# Designing a minibinder for a YbaB/EbfC family protein

The target is a YbaB/EbfC family nucleoid-associated protein from Pseudonocardia.

Target sequence: MDGTEWLRDYQQRVAHIGQRAKQAQDALAGLTATASSASGVVTVTVNAAGALTRISFTEQSEELSRPRLAEAVLEASRKAHAEVARRSADALRPVVGGTATERYLTGQLPREPAAGSAEWEQQVRR

Starting binder sequence: GRLRIRLEKVTVEADPNDGGFLVVRYEVVVESDDPNDGSDERLIALIVVALFLAEFPEADEIRLRRISDNKYIATLVFPPPPD

This is the structural model for those sequences.
């Protein structure tokens, strides 16, 4: 394949990405995961973008010190992020397919970009 | 909200410092129907990287960098063509 045909092929493949982006967005629309701390006193809901959309506390949480409560929130958050990563990978699999895509989605869902940065980078190696 | 991903510019270059690997850079514009859409850059990165991974199984490396609120540079690194 000469360089002109090679480049044209790649440009055509990128054009398909725009069309498939809507399917991927639709697959992730409304997707959430909910998890609780081990004690059950904190429950957290996370969406596919990784944002916390809900936090709730039981009555028993009032007996925890602020540092212990913070630990419970972080635990619930880690569990919810892990679950939404798995659900997002499952939801995207019919749209994007491929083994490399599945490894990216299940093992390395977008990590938090540098907080407050207008510029960040995400990298995947094979 | 709805995301639309549009390729705006493509550049191709050989990287002489990487032993002939081919680097292709795509300027990606991400548009939303609602300017106040809460779409998160994590979601954008998830969708864009996954789609590039699916469309370019032969790429050795994929990088996505946000350069402004709605613009990203996707960099794909390829081994030399087989011929």
């Amino acid at each position: 394949m000469d360089g002109t045909e090679w480049l044209r092929d790649y440009q055509q493949r990128v054009a398909h990405i725009g069309q498939r982006a809507k399917q991927a967005q639709d697959a992730l629309a409304g997707l959430t995961a909910t998890a609780s701390s081990a004690s059950g006193v904190v429950t957290v809901t996370v969406n596919a973008a990784g944002a916390l959309t809900r936090i709730s506390f039981t009555e028993q949480s009032e007996e925890l010190s602020r540092p212990r409560l913070a630990e419970a929130v972080l635990e619930a958050s880690r569990k919810a992020h892990a679950e939404v990563a798995r659900r997002s990978a499952d939801a995207l699999r019919p749209v994007v397919g491929g083994t490399a895509t599945e490894r990216y989605l299940t093992g390395q869902l977008p990590r938090e970009p540098a907080a407050g940065s207008a510029e960040w980078e995400q990298q995947v190696r094979r | 909200g709805r995301l639309r991903i549009r390729l705006e510019k493509v550049t191709v270059e050989a990287d002489p410092n990487d032993g002939g690997f081919l680097v292709v850079r795509y300027e990606v514009v991400v548009e939303s129907d609602d300017p106040n859409d809460g779409s998160d850059e994590r979601l954008i990165a998830l969708i864009v990287v996954a789609l590039f991974l699916a469309e370019f199984p032969e790429a050795d490396e994929i990088r996505l960098r946000r350069i402004s609120d709605n613009k990203y540079i996707a960099t794909l690194v390829f081994p030399p063509p087989p011929d």

All structures here are predicted, and every verdict on binding is computed from them rather than measured.

1. The first variant changes the binder from L to I at position 43, A to G at position 59 and D to S at position 83. It ranks about level with the starting design. In the binder's helix, L43 rests against target L28 and A49, whereas I43, which branches closer to the backbone, only grazes that patch. Loop position 59 hardly reaches target R126 in either form, and position 83 makes no lasting contact. A few contacts elsewhere are traded for others, and the starting design is kept.

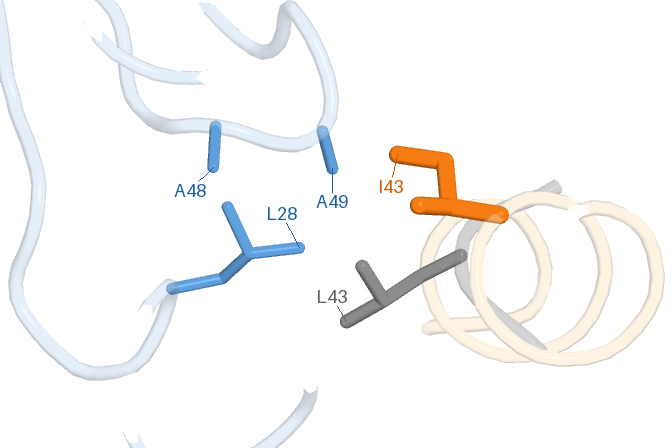
L to I at position 43 beside target L28, A48 and A49, with the old side chain in gray, the new one in orange and the target's residues in blue. The close-ups each come from a single predicted structure, whose polar contacts are dashed; the description keeps to bonds found in a majority of the models.

2. Three mutations come next: A to N at position 50, E to M at position 55 and R to I at position 65. They are predicted to impair binding severely, and the variant cannot be placed reliably on the target. In the starting design, binder E55 forms a salt bridge with target R20, and R65, on a binder strand, forms one with target E119. Neither replacement can pair with a charge. Asparagine also brings a polar amide to a helix position near target V96, Y104 and L105. Any of these could be responsible, and none is kept.

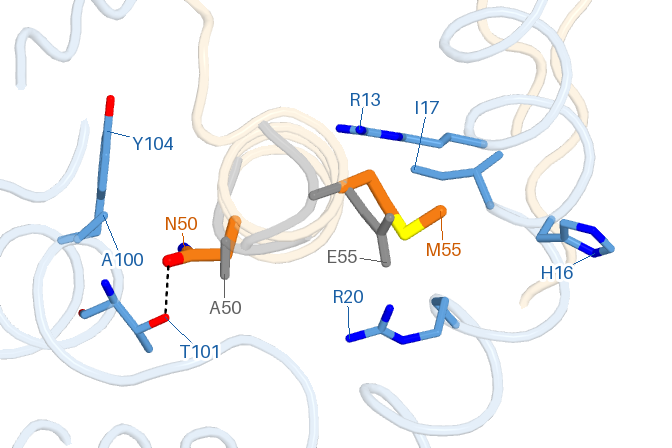
E to M at position 55 and A to N at position 50, with target R13, I17, R20, T101 and Y104 among the residues drawn.

3. With I to V at position 5, L to A at position 53 and D to V at position 60, predicted binding is essentially unchanged. The shorter strand residue V5 loosens its contact with target A21, and helix residue A53 gives up contact with target T101. Binder positions 53 and 60, however, both keep their backbone hydrogen bonds to target R126. Such bonds need no particular side chain, which may explain the tolerance. The starting design remains the best so far.

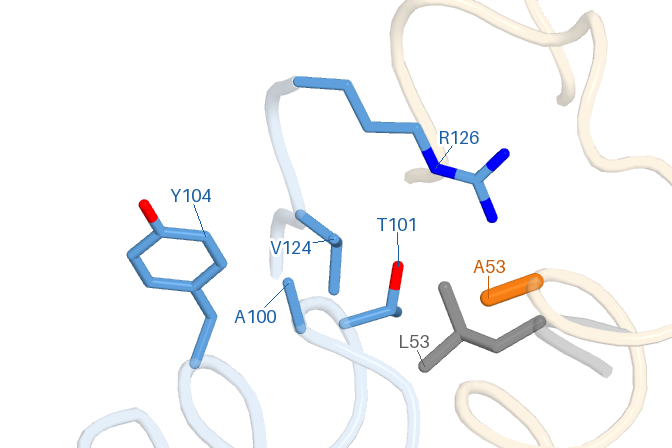
L to A at position 53, shown with target A100, T101, Y104, V124 and R126.

4. This variant combines F to W at position 52, P to R at position 57 and E to Q at position 61. It ranks worse and yields no trustworthy model of the complex. Binder E61 lies on the strand that pairs with the target, hydrogen bonding to target Q123 and forming a salt bridge with R125. Glutamine keeps the shape but lacks the charge. Tryptophan may also crowd the spot where binder F52 meets target I17, and losing P57 may loosen the loop beside target R126. The causes cannot be separated, and all three mutations are dropped.

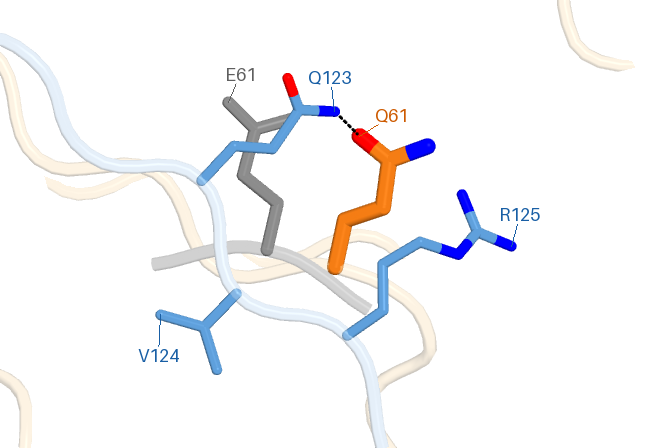
E to Q at position 61, opposite target Q123, V124 and R125.

5. Changing L to R at position 3, D to A at position 60 and I to V at position 62 is predicted to improve binding. Binder R3, in a loop, still lies against target Q25, though the backbone hydrogen bond there is lost. Strand residues A60 and V62 retain their backbone pairing with target R126 and V124. Some contacts with target W6 and W120 disappear, so the contacts do not explain the gain. All three mutations are carried forward in the new best design so far.

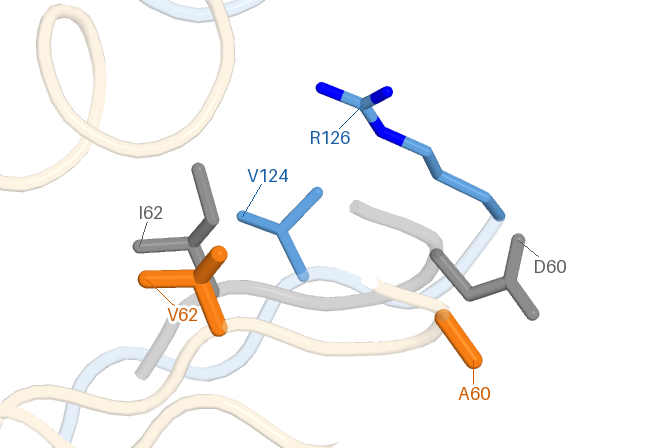
I to V at position 62 and D to A at position 60, alongside target V124 and R126.

6. The next mutations are N to E at position 36, A to L at position 50 and L to F at position 51. The variant ranks far worse than the best design so far, with no dependable binding arrangement. Binder N36 sits in a loop without stable target contact. In the helix, A50 only brushes target V96 and T101, while L51 nestles among target I17, R20, A21 and V96. Enlarging two neighbors could crowd this surface, or the loop mutation could disturb the binder itself. This variant cannot tell these apart and is set aside.

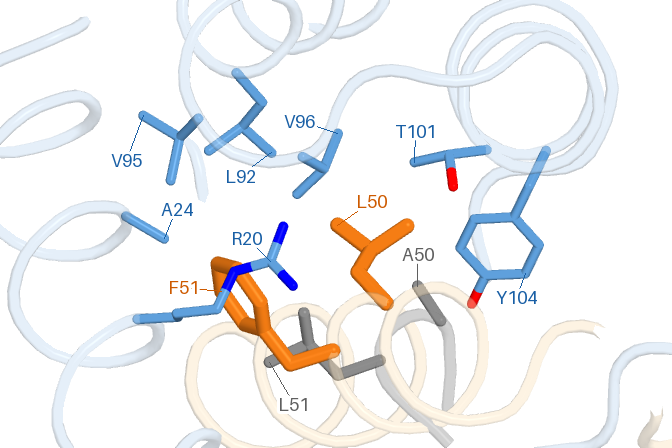
L to F at position 51 and A to L at position 50, with target R20, A24, L92, V96, T101 and Y104 among the residues drawn.

7. Tyrosine enters at three sites: L to Y at position 51, A to Y at position 59 and F to Y at position 78. Predicted binding is heavily impaired, and no convincing complex emerges. At binder position 51, a hydroxyl group may be hard to accommodate in the largely nonpolar site around target I17, A21 and V96. Loop position 59, near target R126, gains considerable bulk, and strand position 78 gains a hydroxyl where it meets target Y10. No single mutation can be blamed, and the design from variant 5 stands.

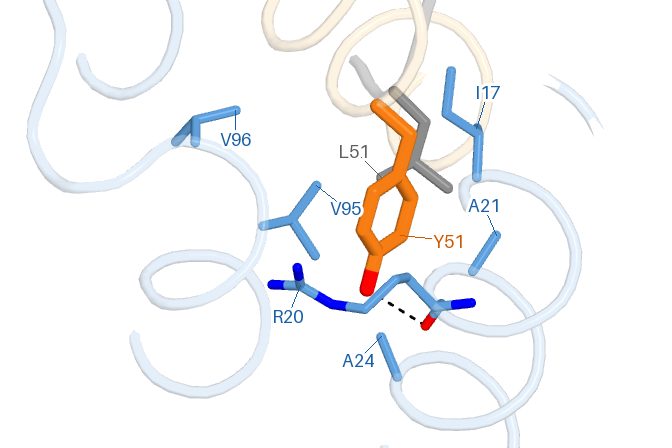
L to Y at position 51, surrounded by target I17, R20, A21, A24, V95 and V96.

8. A variant with E to S at position 61, L to A at position 64 and R to M at position 65 ranks worse. Its position on the target is uncertain, but the earlier contacts suggest what is at stake along this binder strand. Serine cannot replace the salt bridge from E61 to target R125, and alanine removes most of the side chain that meets target W120. Methionine removes a positive charge beside target E121. These side chains may support the backbone pairing, and the original residues stay.

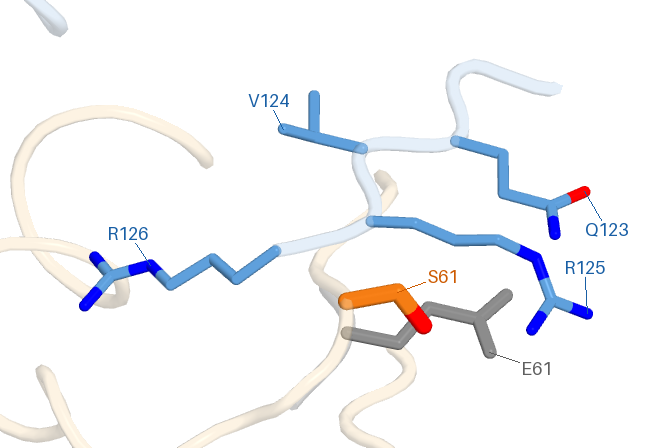
E to S at position 61, with the variant overlaid on the earlier design's pose near target Q123, V124, R125 and R126.

9. Here A to L at position 50 and L to F at position 51 are joined by A to E at position 54. This combination is predicted to improve binding. Binder L50 now reaches target T101, Y104 and L105, and F51 keeps the contacts of leucine while adding target T101. Where A54 made only glancing contact, E54 forms a salt bridge with target R20 and hydrogen bonds to T99 and T101.

The same mutations at 50 and 51 appeared in variant 6, so they are not harmful in every setting. E54 may anchor the helix so that the larger side chains fit, or the mutation at 36 may have caused the earlier setback. All three mutations are carried forward.

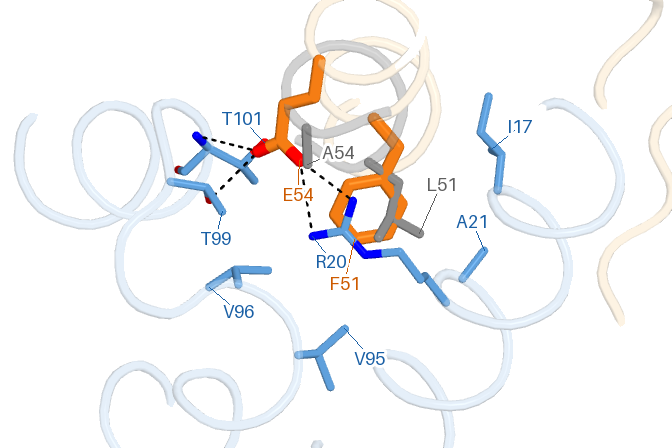
L to F at position 51 and A to E at position 54, with target I17, R20, A21, V96, T99 and T101 among the residues drawn.

10. A single mutation, F to L at position 52, ranks far worse and leaves the binder without a reliable placement. Binder F52 lies in the helix against target I17. Leucine is also hydrophobic, but it is smaller and lacks the flat ring. One modest contact hardly explains so large a drop, so the ring may also help hold the binder's shape. Tryptophan at this position was part of a worse variant too, which suggests a need for a close fit. F52 is retained.

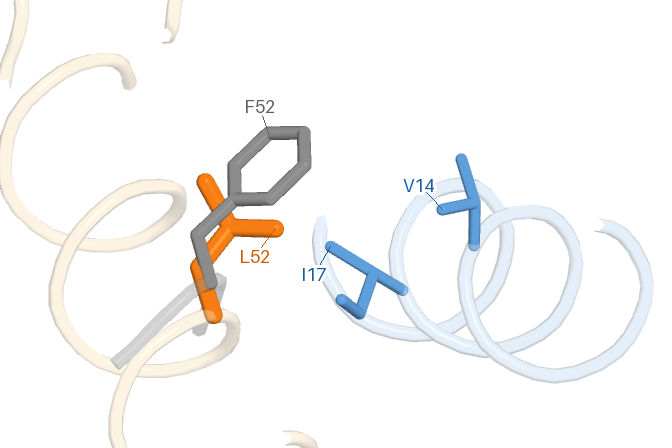
F to L at position 52, next to target V14 and I17.

11. This variant carries R to F at position 3, L to M at position 50 and E to T at position 54. It is predicted to impair binding greatly, and no credible complex is found. Threonine is short and uncharged, so it cannot reproduce the salt bridge from binder E54 to target R20 and may not reach T99 and T101. Methionine puts a more flexible chain against target Y104 and L105, and phenylalanine puts a nonpolar ring beside target Q25. Losing E54 is a plausible cause, though not an isolated one. The design from variant 9 stays.

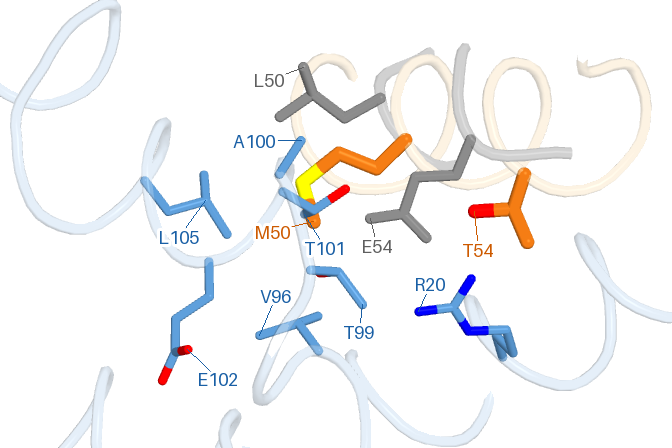
E to T at position 54 and L to M at position 50, overlaid on the earlier design's pose, with target R20, T99, T101 and L105 among the residues drawn.

12. With V to F at position 49 and Y to F at position 72, the design ranks better. Neither old residue holds a steady contact in the best design so far. F49 extends from the binder's helix to target strand residues Q122, Q123 and V124, while F72, on a binder strand, settles against target W120. Binder R66 also gains contact with that tryptophan. The two rings probably help by covering more of the target's C-terminal segment, although their shares are unknown. Both are kept.

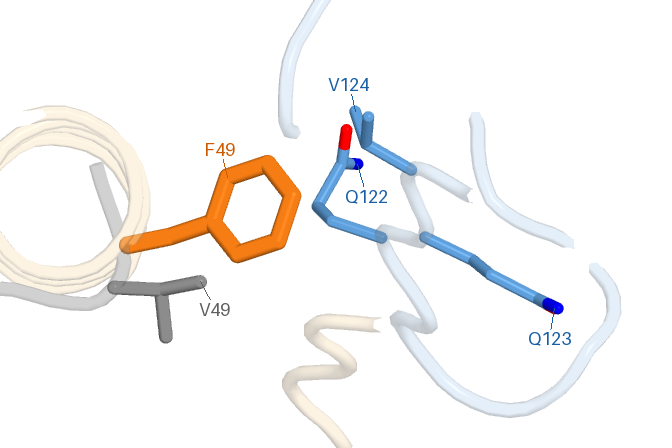
V to F at position 49, facing target Q122, Q123 and V124.

13. Mutating R to P at position 42 and F to L at position 51 makes no appreciable difference to predicted binding. Near the start of the binder's helix, P42 keeps the contact with target W120 but loses that with A114. L51 still meets target I17, R20, A21 and V96, giving up only T101. This site therefore seems to accept either hydrophobic residue, and the ring at 51 may not have been essential to the gain in variant 9. R42 and F51 remain.

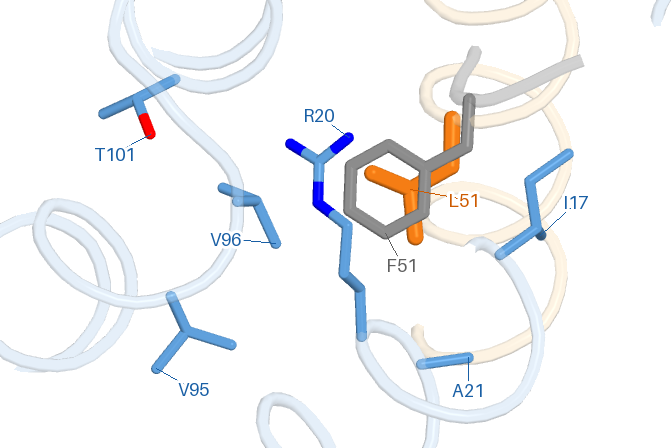
F to L at position 51, among target I17, R20, A21, V95, V96 and T101.

14. On its own, R to S at position 4 is predicted to improve binding. In the binder's first strand, R4 makes only slight contact with target Q25, whereas S4 gains a backbone hydrogen bond to it. The smaller residue may let the strand approach more closely, and it removes a positive charge in the vicinity of target K22. The gain comes even though binder E55 loses its salt bridge with target R20. S4 joins the best design so far.

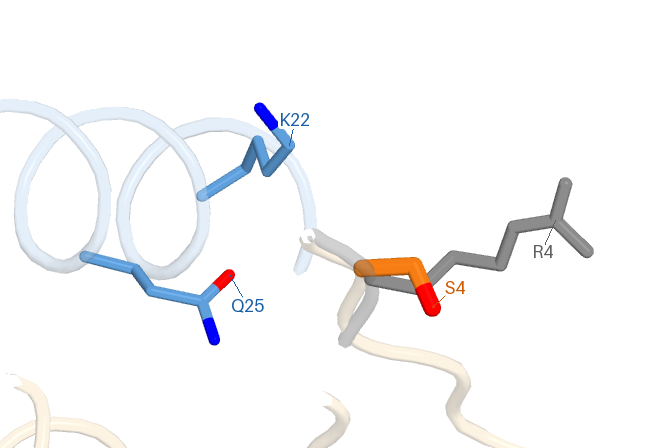
R to S at position 4, near target K22 and Q25.

15. Another single mutation, D to L at position 40, ranks better. Binder D40 rests against target A49, while L40 only skims target N47, A48 and A49. The new contacts arise at its neighbors in the helix: binder S39 hydrogen bonds to target N47, R42 forms a salt bridge with target E112, and L43 meets target A48. Removing a charge from beside a nonpolar patch may let this end of the helix seat better. L40 is carried forward.

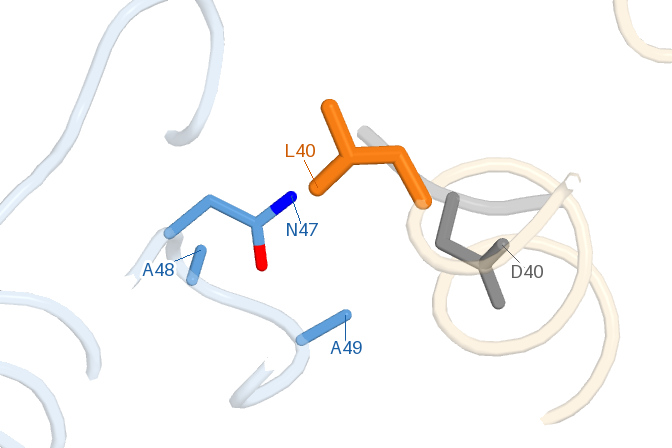
D to L at position 40, beside target N47, A48 and A49.

16. Changing L to F at position 40 leaves the ranking about the same. The ring reaches target L28 and binder L46 gains contact with target R111, but the hydrogen bond from binder S39 to target N47 is lost. These changes may offset one another. Either nonpolar residue appears acceptable here, and L40 stays.

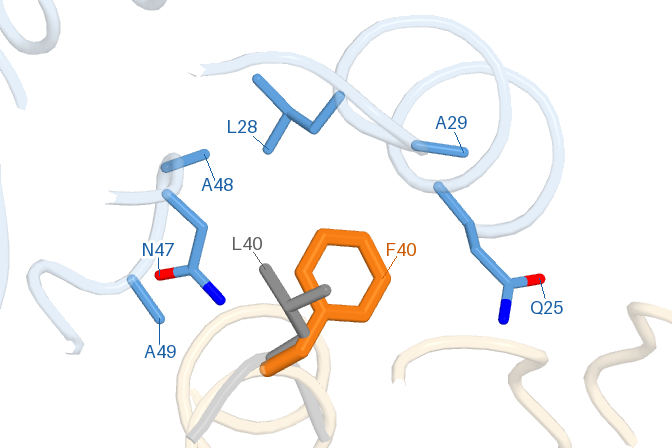
L to F at position 40, shown with target Q25, L28, A29, N47, A48 and A49.

The best design overall is variant 15, which accumulates the mutations from variants 5, 9, 12, 14 and 15. It ranks far better than the starting design, and its interface is predicted with confidence.

Final binder sequence: GRRSIRLEKVTVEADPNDGGFLVVRYEVVVESDDPNDGSLERLIALIVFLFFLEEFPEAAEVRLRRISDNKFIATLVFPPPPD

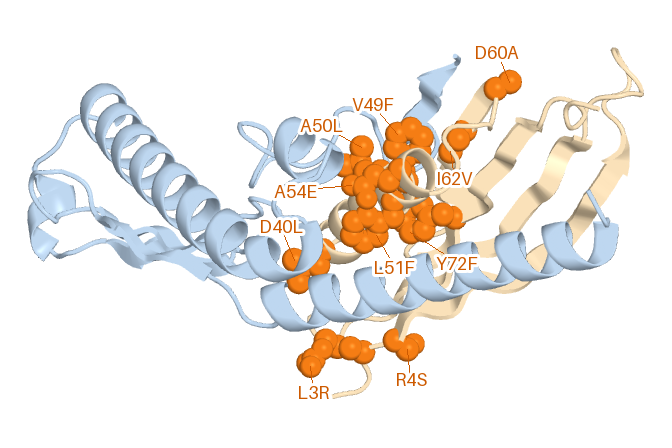
The whole final complex, with the target in pale blue, the binder in pale orange and the side chains that differ from the start as orange spheres.

For this target, the predictions favor a binder helix with a hydrophobic face. Binder L43, I47, L50 and leucine or phenylalanine at 51 cover the surface formed by target I17, A21, A24, L28, L92, V96, Y104 and L105. Phenylalanine is preferred at 52, beside target I17. At the polar rim, glutamate at 54 is modelled pairing with target R20, T99 and T101. Single mutations support serine over arginine at 4 and a nonpolar residue over aspartate at 40.

The predictions also favor a binder strand, positions 60 to 66, that pairs through its backbone with target W120 to R126. Small side chains suffice at 60 and 62, while E61 supplies a negative charge for target R125, and phenylalanines at 49 and 72 cover target V124 and W120. The clearest change to avoid is leucine at 52. Removing the glutamates at 54, 55 or 61, shortening L64, or placing asparagine at 50 or tyrosine at 51 also looks unfavorable, though each was tested only alongside other mutations.